# An antibody Fv against a Thalassobaculum toxin

The antibody covered a mixed surface on a Thalassobaculum toxin: hydrophobic strand residues, loops bearing prolines and acidic side chains, and the basic start of a helix. All structures and binding outcomes here were computed from models rather than measured.

Target sequence: MALYRVSRKAQSDIRDIGLHTQRQWGAGQRRKYLAGMEHRFRQLAENPDIAPERTEFNPPVRLARYEKHWVVYLVEPDGVFIVRVVHERMHLPDHLSDT

Starting design: VH: EVQLQESGPSLVKPSQTLSLTCSVTGDSITRGYRSWIRKFPGNKLEYMGYISSSGKTYYHPSLKSRISITRDTSKNQHYLQLSSVTTEDTATYYCANGSGAYWGEGTLVTVSA VL: DIVLTQSPATLSVTPGDSVSLSCRASQSVDEFLHWYQQKSHESPRLLIKYADTLVSGIPSRFSGSGSGTDFTLSINSVETEDFGMYFCQQLNSKSFTFGGGTKLEIK

Backbone model:
Amino acid sequence: MALYRVSRKAQSDIRDIGLHTQRQWGAGQRRKYLAGMEHRFRQLAENPDIAPERTEFNPPVRLARYEKHWVVYLVEPDGVFIVRVVHERMHLPDHLSDT
Amino acid sequence: EVQLQESGPSLVKPSQTLSLTCSVTGDSITRGYRSWIRKFPGNKLEYMGYISSSGKTYYHPSLKSRISITRDTSKNQHYLQLSSVTTEDTATYYCANGSGAYWGEGTLVTVSA
Amino acid sequence: DIVLTQSPATLSVTPGDSVSLSCRASQSVDEFLHWYQQKSHESPRLLIKYADTLVSGIPSRFSGSGSGTDFTLSINSVETEDFGMYFCQQLNSKSFTFGGGTKLEIK
């Protein structure tokens, strides 16, 4: 079975997204949005190559779209590792390049 | 079943270019990035660099003037070249996949006059 | 480069003891730290990925913990096959550095 794991930073990202969604559109929309996001993670785990490699990062990551967000992930032998979930309008910081 | 195997000469003279091949079976070398690592006498590991799935390279700054990592996707092989070697380049050389789940057996390369 | 300092350099134990190996990073690597075992004349073997995730096929007596700068590899009830070198590696920044290693040896 293909697996996904969510980084601690990505867990925080998802929590913030859920709280924002609930404040703006209520608990029902929050549940729908987060359920769809989890489904997207499973799709990525099953088909890691669905998004192209982004070599401006080190190590290279992949970015997949889910609604208003980018899912930033690394390919693993048995699935994917979700690194961040960021709003589509945010500039992606170079967090894998720590100086 | 994924297997990686290093090959190349075990003895190289100073000032020459060390050339190694990593042959991969059971996986595509374009799945993720592909690494070269070496282990010095005294159990010190050094990450040398990688080639990404799209063919872009990264090299450790200490090696950047002397290292080249390339690949041939039709042969499912990737390559290490290290120029201007000295005795300090004597090490066991490994290829590995990006996650570190698969390593080659390693090949000892001795640099000696 | 991020420096990874492993301690102790050598750990002498009797089979059955439980041990903890330390890896400290000079700056935060978040959870992007792997643990490897390397026995004499063998290639490194990945034990723990991303600080705390046990690799498939690795015995459950191995576990990892930590984030940021301080990381621990724990071995519950050391077995004779566990003696060898242990390395940490960070993958949060460009150089993907390794620690200097801890030798686990029989007392």

Numbering is sequential along each chain. HC and LC mark the antibody's heavy and light chains, and unmarked residues belong to the toxin. Each variant was made from and compared with the reference, the best design up to that point.

## LC aspartate 30 to tyrosine, LC glutamate 31 to valine

LC Asp30 formed a salt bridge with Lys9. LC Glu31 lay against Ser7, Arg8 and Phe81, hydrogen-bonding to the Arg8 backbone.

With both replaced, the modelled interaction became much weaker, and no reliable pose emerged. Removing two carboxylates probably spoiled the charge match with the basic helix.

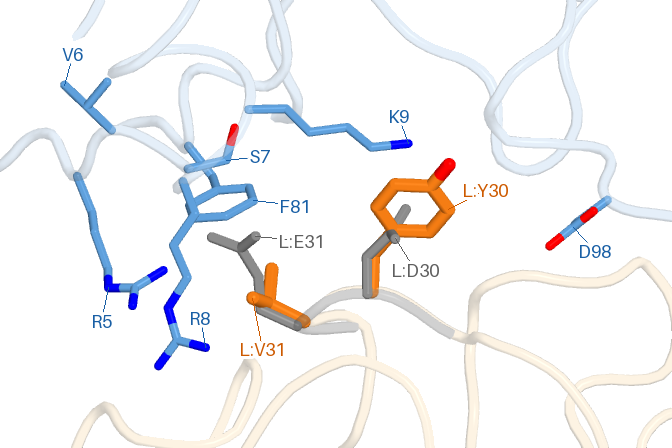
LC aspartate 30 to tyrosine and glutamate 31 to valine, overlaid on the reference pose near Arg8 and Lys9, with old side chains gray, new ones orange and toxin residues blue. These views use one predicted model apiece and draw its polar contacts as dashes; the text follows the consensus of the predictions, so the two can differ.

## HC arginine 31 to serine, LC phenylalanine 96 to tyrosine

HC Arg31 hydrogen-bonded to the backbones of Glu76 and Pro77, while LC Phe96 rested on Asn58 and Pro59.

The variant badly underperformed in silico and could not be placed confidently. Serine may have been too short to reach those backbones, although neither mutation was tested alone.

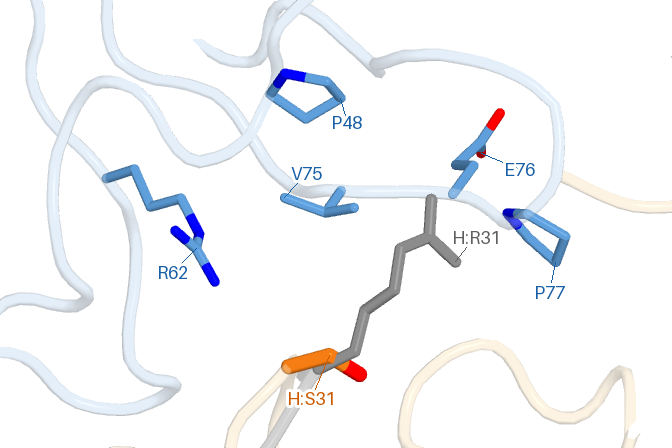
HC arginine 31 to serine, near Glu76 and Pro77.

## LC glutamate 31 to histidine, LC leucine 91 to valine

LC Glu31 engaged the Arg8 backbone, whereas LC Leu91 only grazed Pro59.

These mutations were predicted to be severely damaging. The binding mode was uncertain, but losing an acid beside the basic helix was again a plausible cause.

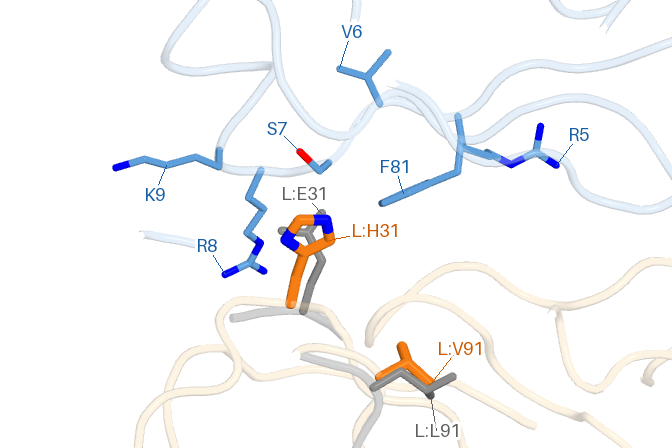
LC glutamate 31 to histidine and leucine 91 to valine, with Ser7, Arg8 and Phe81.

## HC arginine 31 to serine, LC aspartate 30 to serine

HC Arg31 held the backbone around Pro77, and LC Asp30 paired with Lys9.

The double serine variant was expected to be a far weaker binder. No dependable pose was found, perhaps because small neutral side chains supplied neither reach nor charge.

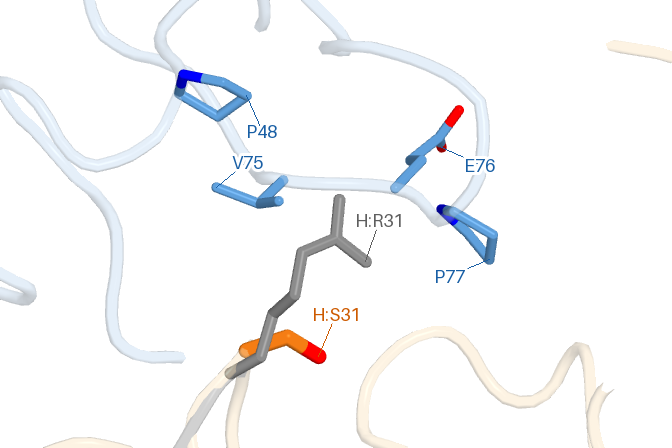
HC arginine 31 to serine, beside Val75, Glu76 and Pro77.

## LC tyrosine 50 to phenylalanine, LC threonine 53 to aspartate

LC Tyr50 hydrogen-bonded to Glu76 and touched Phe81. LC Thr53 hydrogen-bonded to Arg5.

The modelled interaction became much stronger, making this variant the reference. In a shifted pose, LC Phe50 nestled among Pro59, Leu74, Phe81 and Val83, while LC Asp53 met Ser7 and Phe81 and bonded to the Arg8 backbone. HC Val2 and HC Asp27 reached Pro77, and the HC Arg31 backbone bonded to Arg62, though HC Tyr50 left Asn58. Shedding the hydroxyl probably suited the ring to the hydrophobic patch, and aspartate suits the start of a helix, but their contributions were not separated.

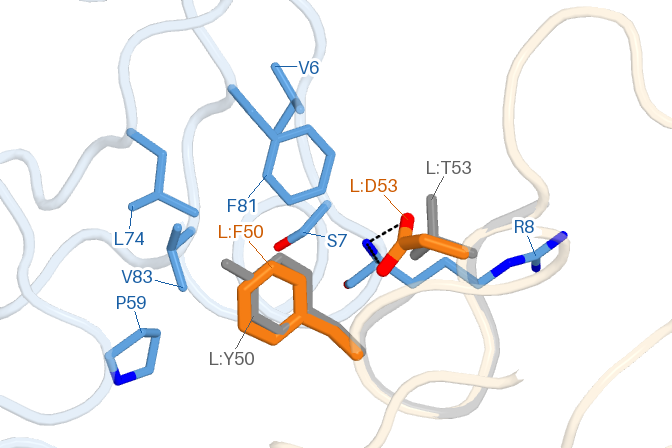
LC tyrosine 50 to phenylalanine and threonine 53 to aspartate near Arg8, Leu74 and Phe81, with the old binder overlaid on the new pose.

## HC arginine 31 to valine, LC leucine 91 to phenylalanine

HC Arg31 now touched Val75 and bonded to Arg62 and the Glu76 backbone. LC Leu91 leaned on Pro59.

This pair heavily underperformed in silico. The pose moved: HC Val31 kept only the Val75 contact, LC Phe91 scarcely reached Pro59, and HC Tyr33 lost Glu53. New hydrogen bonds elsewhere apparently failed to compensate.

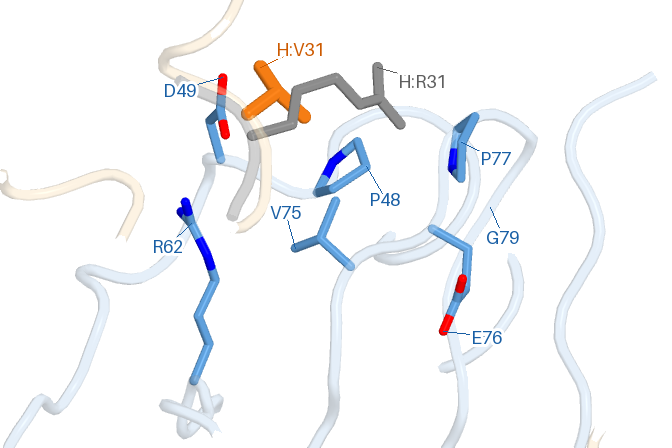
HC arginine 31 to valine, near Arg62, Val75 and Glu76.

## LC lysine 49 to glutamate, LC serine 93 to aspartate

LC Lys49 formed a salt bridge with Glu76 and lay against Phe81. LC Ser93 brushed Asn58 and Asp98.

A far weaker binder was expected, with no trustworthy pose. Both new acids would have faced toxin carboxylates, suggesting repulsion.

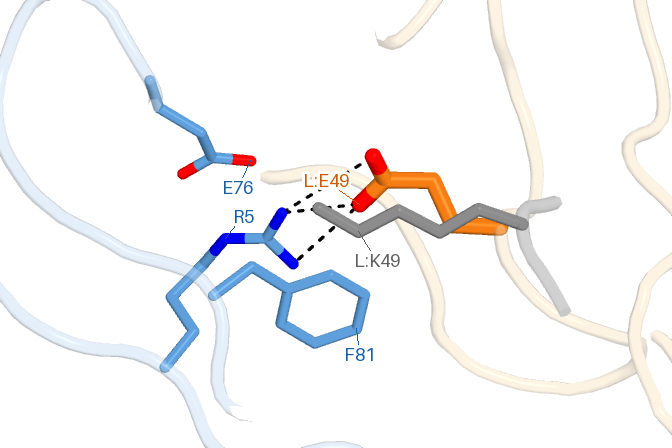
LC lysine 49 to glutamate, beside Glu76 and Phe81.

## LC phenylalanine 32 to aspartate, LC aspartate 52 to glutamate, LC phenylalanine 96 to tyrosine

LC Phe32 contacted Pro59, His95 and Leu96, LC Asp52 touched Arg8, and LC Phe96 rested on Pro59.

The variant outperformed the reference in silico and replaced it. LC Tyr96 packed against Asn58 and hydrogen-bonded to it, LC Glu52 stayed on Arg8, and LC Asp32 merely skimmed Asn58. The new bond may have helped offset lost contacts with His95 and Arg84. The same tyrosine had earlier accompanied a predicted loss, but with a different partner mutation and reference.

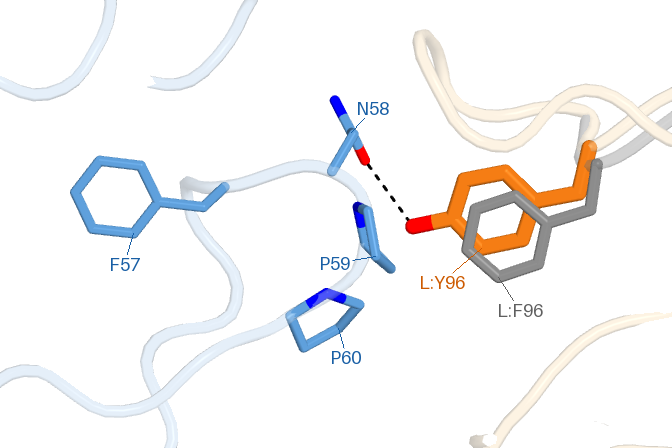
LC phenylalanine 96 to tyrosine, near Asn58 and Pro59.

## HC lysine 56 to aspartate, LC aspartate 32 to asparagine

HC Lys56 and LC Asp32 made only marginal contact, with Thr55 and Asn58 respectively.

The modelled interaction strengthened, and both mutations were carried forward. HC Asp56 had no consistent partner and LC Asn32 only grazed Asn58 and Pro59, so the contacts did not explain the gain.

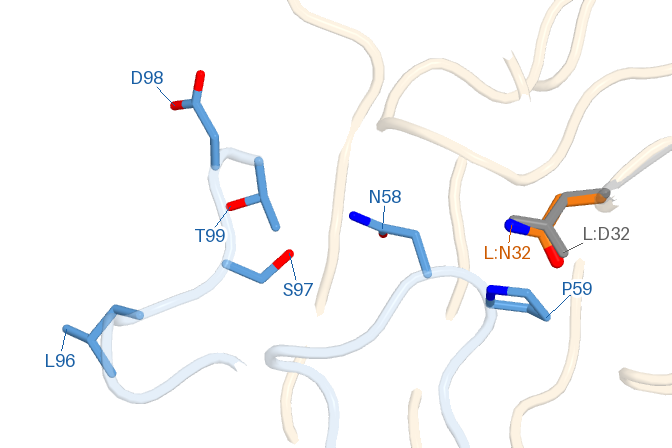
LC aspartate 32 to asparagine, with Asn58, Pro59 and Asp98.

## HC arginine 31 to glutamate, LC phenylalanine 50 to tyrosine, LC lysine 94 to leucine

HC Arg31 engaged Arg62, Val75 and Pro77, and LC Phe50 occupied the hydrophobic patch. LC Lys94 hydrogen-bonded to Asn58 and the Thr55 backbone.

The combination was predicted to be highly damaging and left the pose unresolved. The restored hydroxyl may have fitted the patch poorly, and leucine's side chain could not replace lysine's hydrogen bonds. The charge reversal could also have contributed.

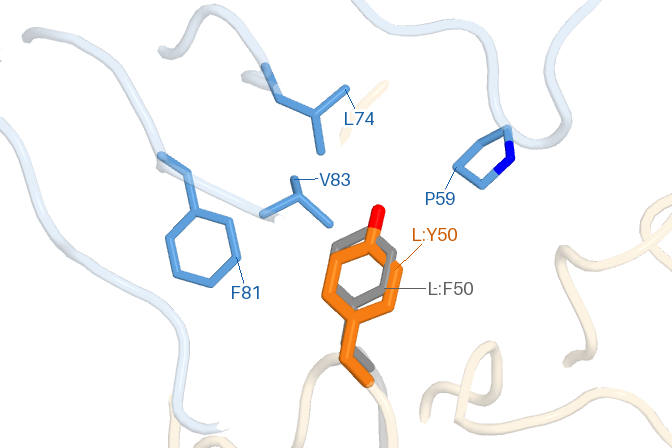
LC phenylalanine 50 to tyrosine, overlaid on the reference pose near Leu74, Phe81 and Val83.

## HC threonine 30 to phenylalanine, LC lysine 49 to tyrosine, LC leucine 91 to phenylalanine

HC Thr30 brushed Arg62, LC Lys49 paired with Glu76, and LC Leu91 sat against Pro59.

In silico, this variant greatly underperformed, giving no convincing pose. The lost salt bridge and added aromatic bulk were both possible causes.

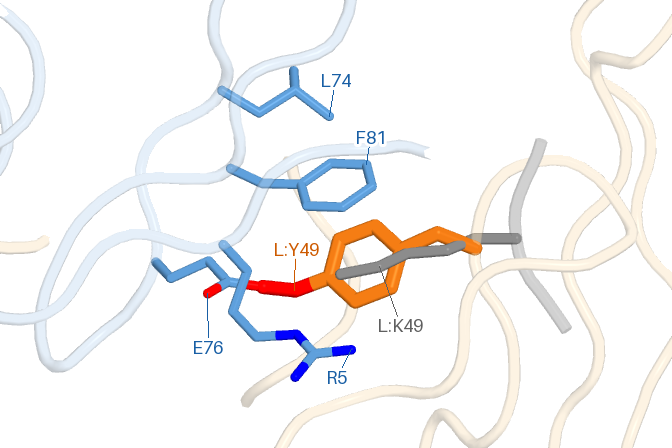
LC lysine 49 to tyrosine, near Glu76 and Phe81.

## LC glutamate 52 to serine, LC tyrosine 96 to phenylalanine

LC Glu52 lay along Arg8, and LC Tyr96 hydrogen-bonded to Asn58.

The modelled interaction weakened sharply, and the antibody's placement became uncertain. Losing the hydroxyl, the acid beside Arg8, or both could account for this.

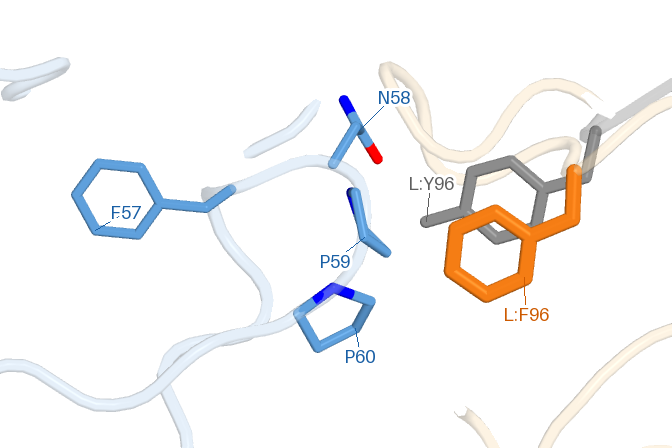
LC tyrosine 96 to phenylalanine, overlaid on the reference pose beside Asn58 and Pro59.

## HC arginine 31 to methionine, HC tyrosine 102 to phenylalanine, LC serine 56 to arginine

HC Arg31 contacted Arg62, Val75 and Pro77. HC Tyr102 also rested on Pro77, and LC Ser56 just reached Arg5.

The mutations were predicted to be tolerated, with little net change, and were not retained. HC Met31 kept the backbone bond to Arg62 and packed against Pro48, Asp49 and Val75, suggesting that a long neutral side chain could serve. HC Phe102 stayed on Pro77. LC Arg56 formed a salt bridge with Asp78, perhaps offset by repulsion from Arg5.

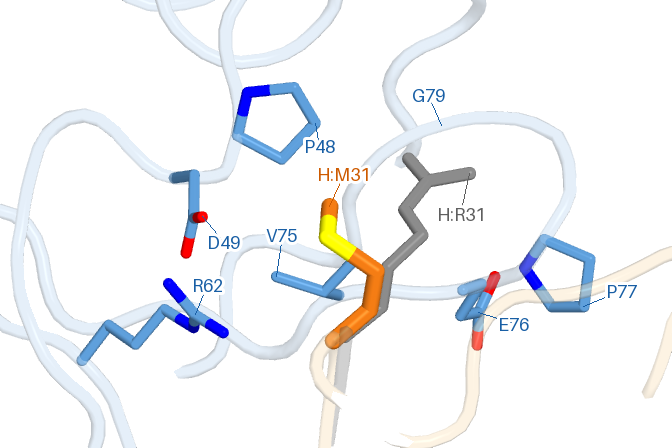
HC arginine 31 to methionine, among Pro48, Asp49, Arg62 and Val75.

## HC aspartate 27 to serine, LC tyrosine 96 to asparagine

HC Asp27 touched Pro77, while LC Tyr96 both packed against and bonded to Asn58.

This variant was expected to bind much more weakly. HC Ser27 still met Pro77, and LC Asn96 kept a hydrogen bond to Asn58 but lost the packing. Although LC backbone bonds to Asn58 appeared, HC contacts with Glu53, Thr55 and Arg62 were lost. The aromatic ring may therefore have supported the wider interface.

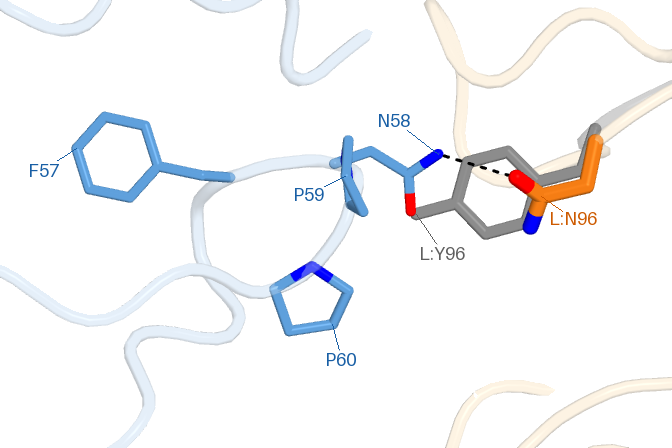
LC tyrosine 96 to asparagine, near Asn58 and Pro59.

## LC phenylalanine 50 to serine, LC lysine 94 to histidine

LC Phe50 covered Pro59, Leu74, Phe81 and Val83, and LC Lys94 bonded to Thr55 and Asn58.

Severe damage was predicted, with no well-defined pose. Serine probably left the hydrophobic patch uncovered, and histidine may have lacked lysine's reach.

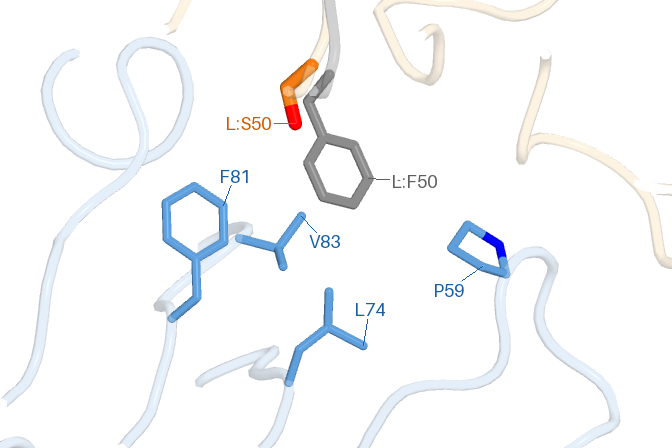
LC phenylalanine 50 to serine, overlaid on the reference pose near Pro59, Leu74, Phe81 and Val83.

## The final design

The best design was the reference established by the ninth variant, expected to be a far stronger binder than the starting antibody. It carried HC Asp56 together with LC Asn32, LC Phe50, LC Glu52, LC Asp53 and LC Tyr96.

Final sequence: VH: EVQLQESGPSLVKPSQTLSLTCSVTGDSITRGYRSWIRKFPGNKLEYMGYISSSGDTYYHPSLKSRISITRDTSKNQHYLQLSSVTTEDTATYYCANGSGAYWGEGTLVTVSA VL: DIVLTQSPATLSVTPGDSVSLSCRASQSVDENLHWYQQKSHESPRLLIKFAEDLVSGIPSRFSGSGSGTDFTLSINSVETEDFGMYFCQQLNSKSYTFGGGTKLEIK

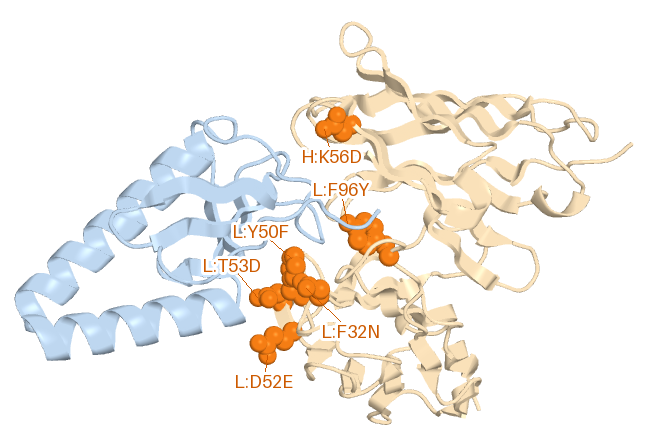
The final complex, with the toxin pale blue, the antibody pale orange and mutated side chains as orange spheres.

## What this surface favored

The predictions favored phenylalanine at LC 50 against the hydrophobic patch, lysine at LC 49 beside Glu76, and acids at LC 31, 52 and 53 by the basic helix. Around Asn58, they favored lysine at LC 94 and tyrosine at LC 96, combining hydrogen bonds with ring packing. HC 31 appeared to need a long side chain, arginine or methionine. HC Tyr33 and HC Ser53 held Glu53 but were never varied, and either aromatic tried at HC 102 covered Pro77.

The models disfavored variants that stripped acids from beside the helix, removed the Glu76 salt bridge, shortened HC 31, replaced LC Leu91 or made LC 50 polar. Because mutations always came in groups, these single-position preferences remained inferences.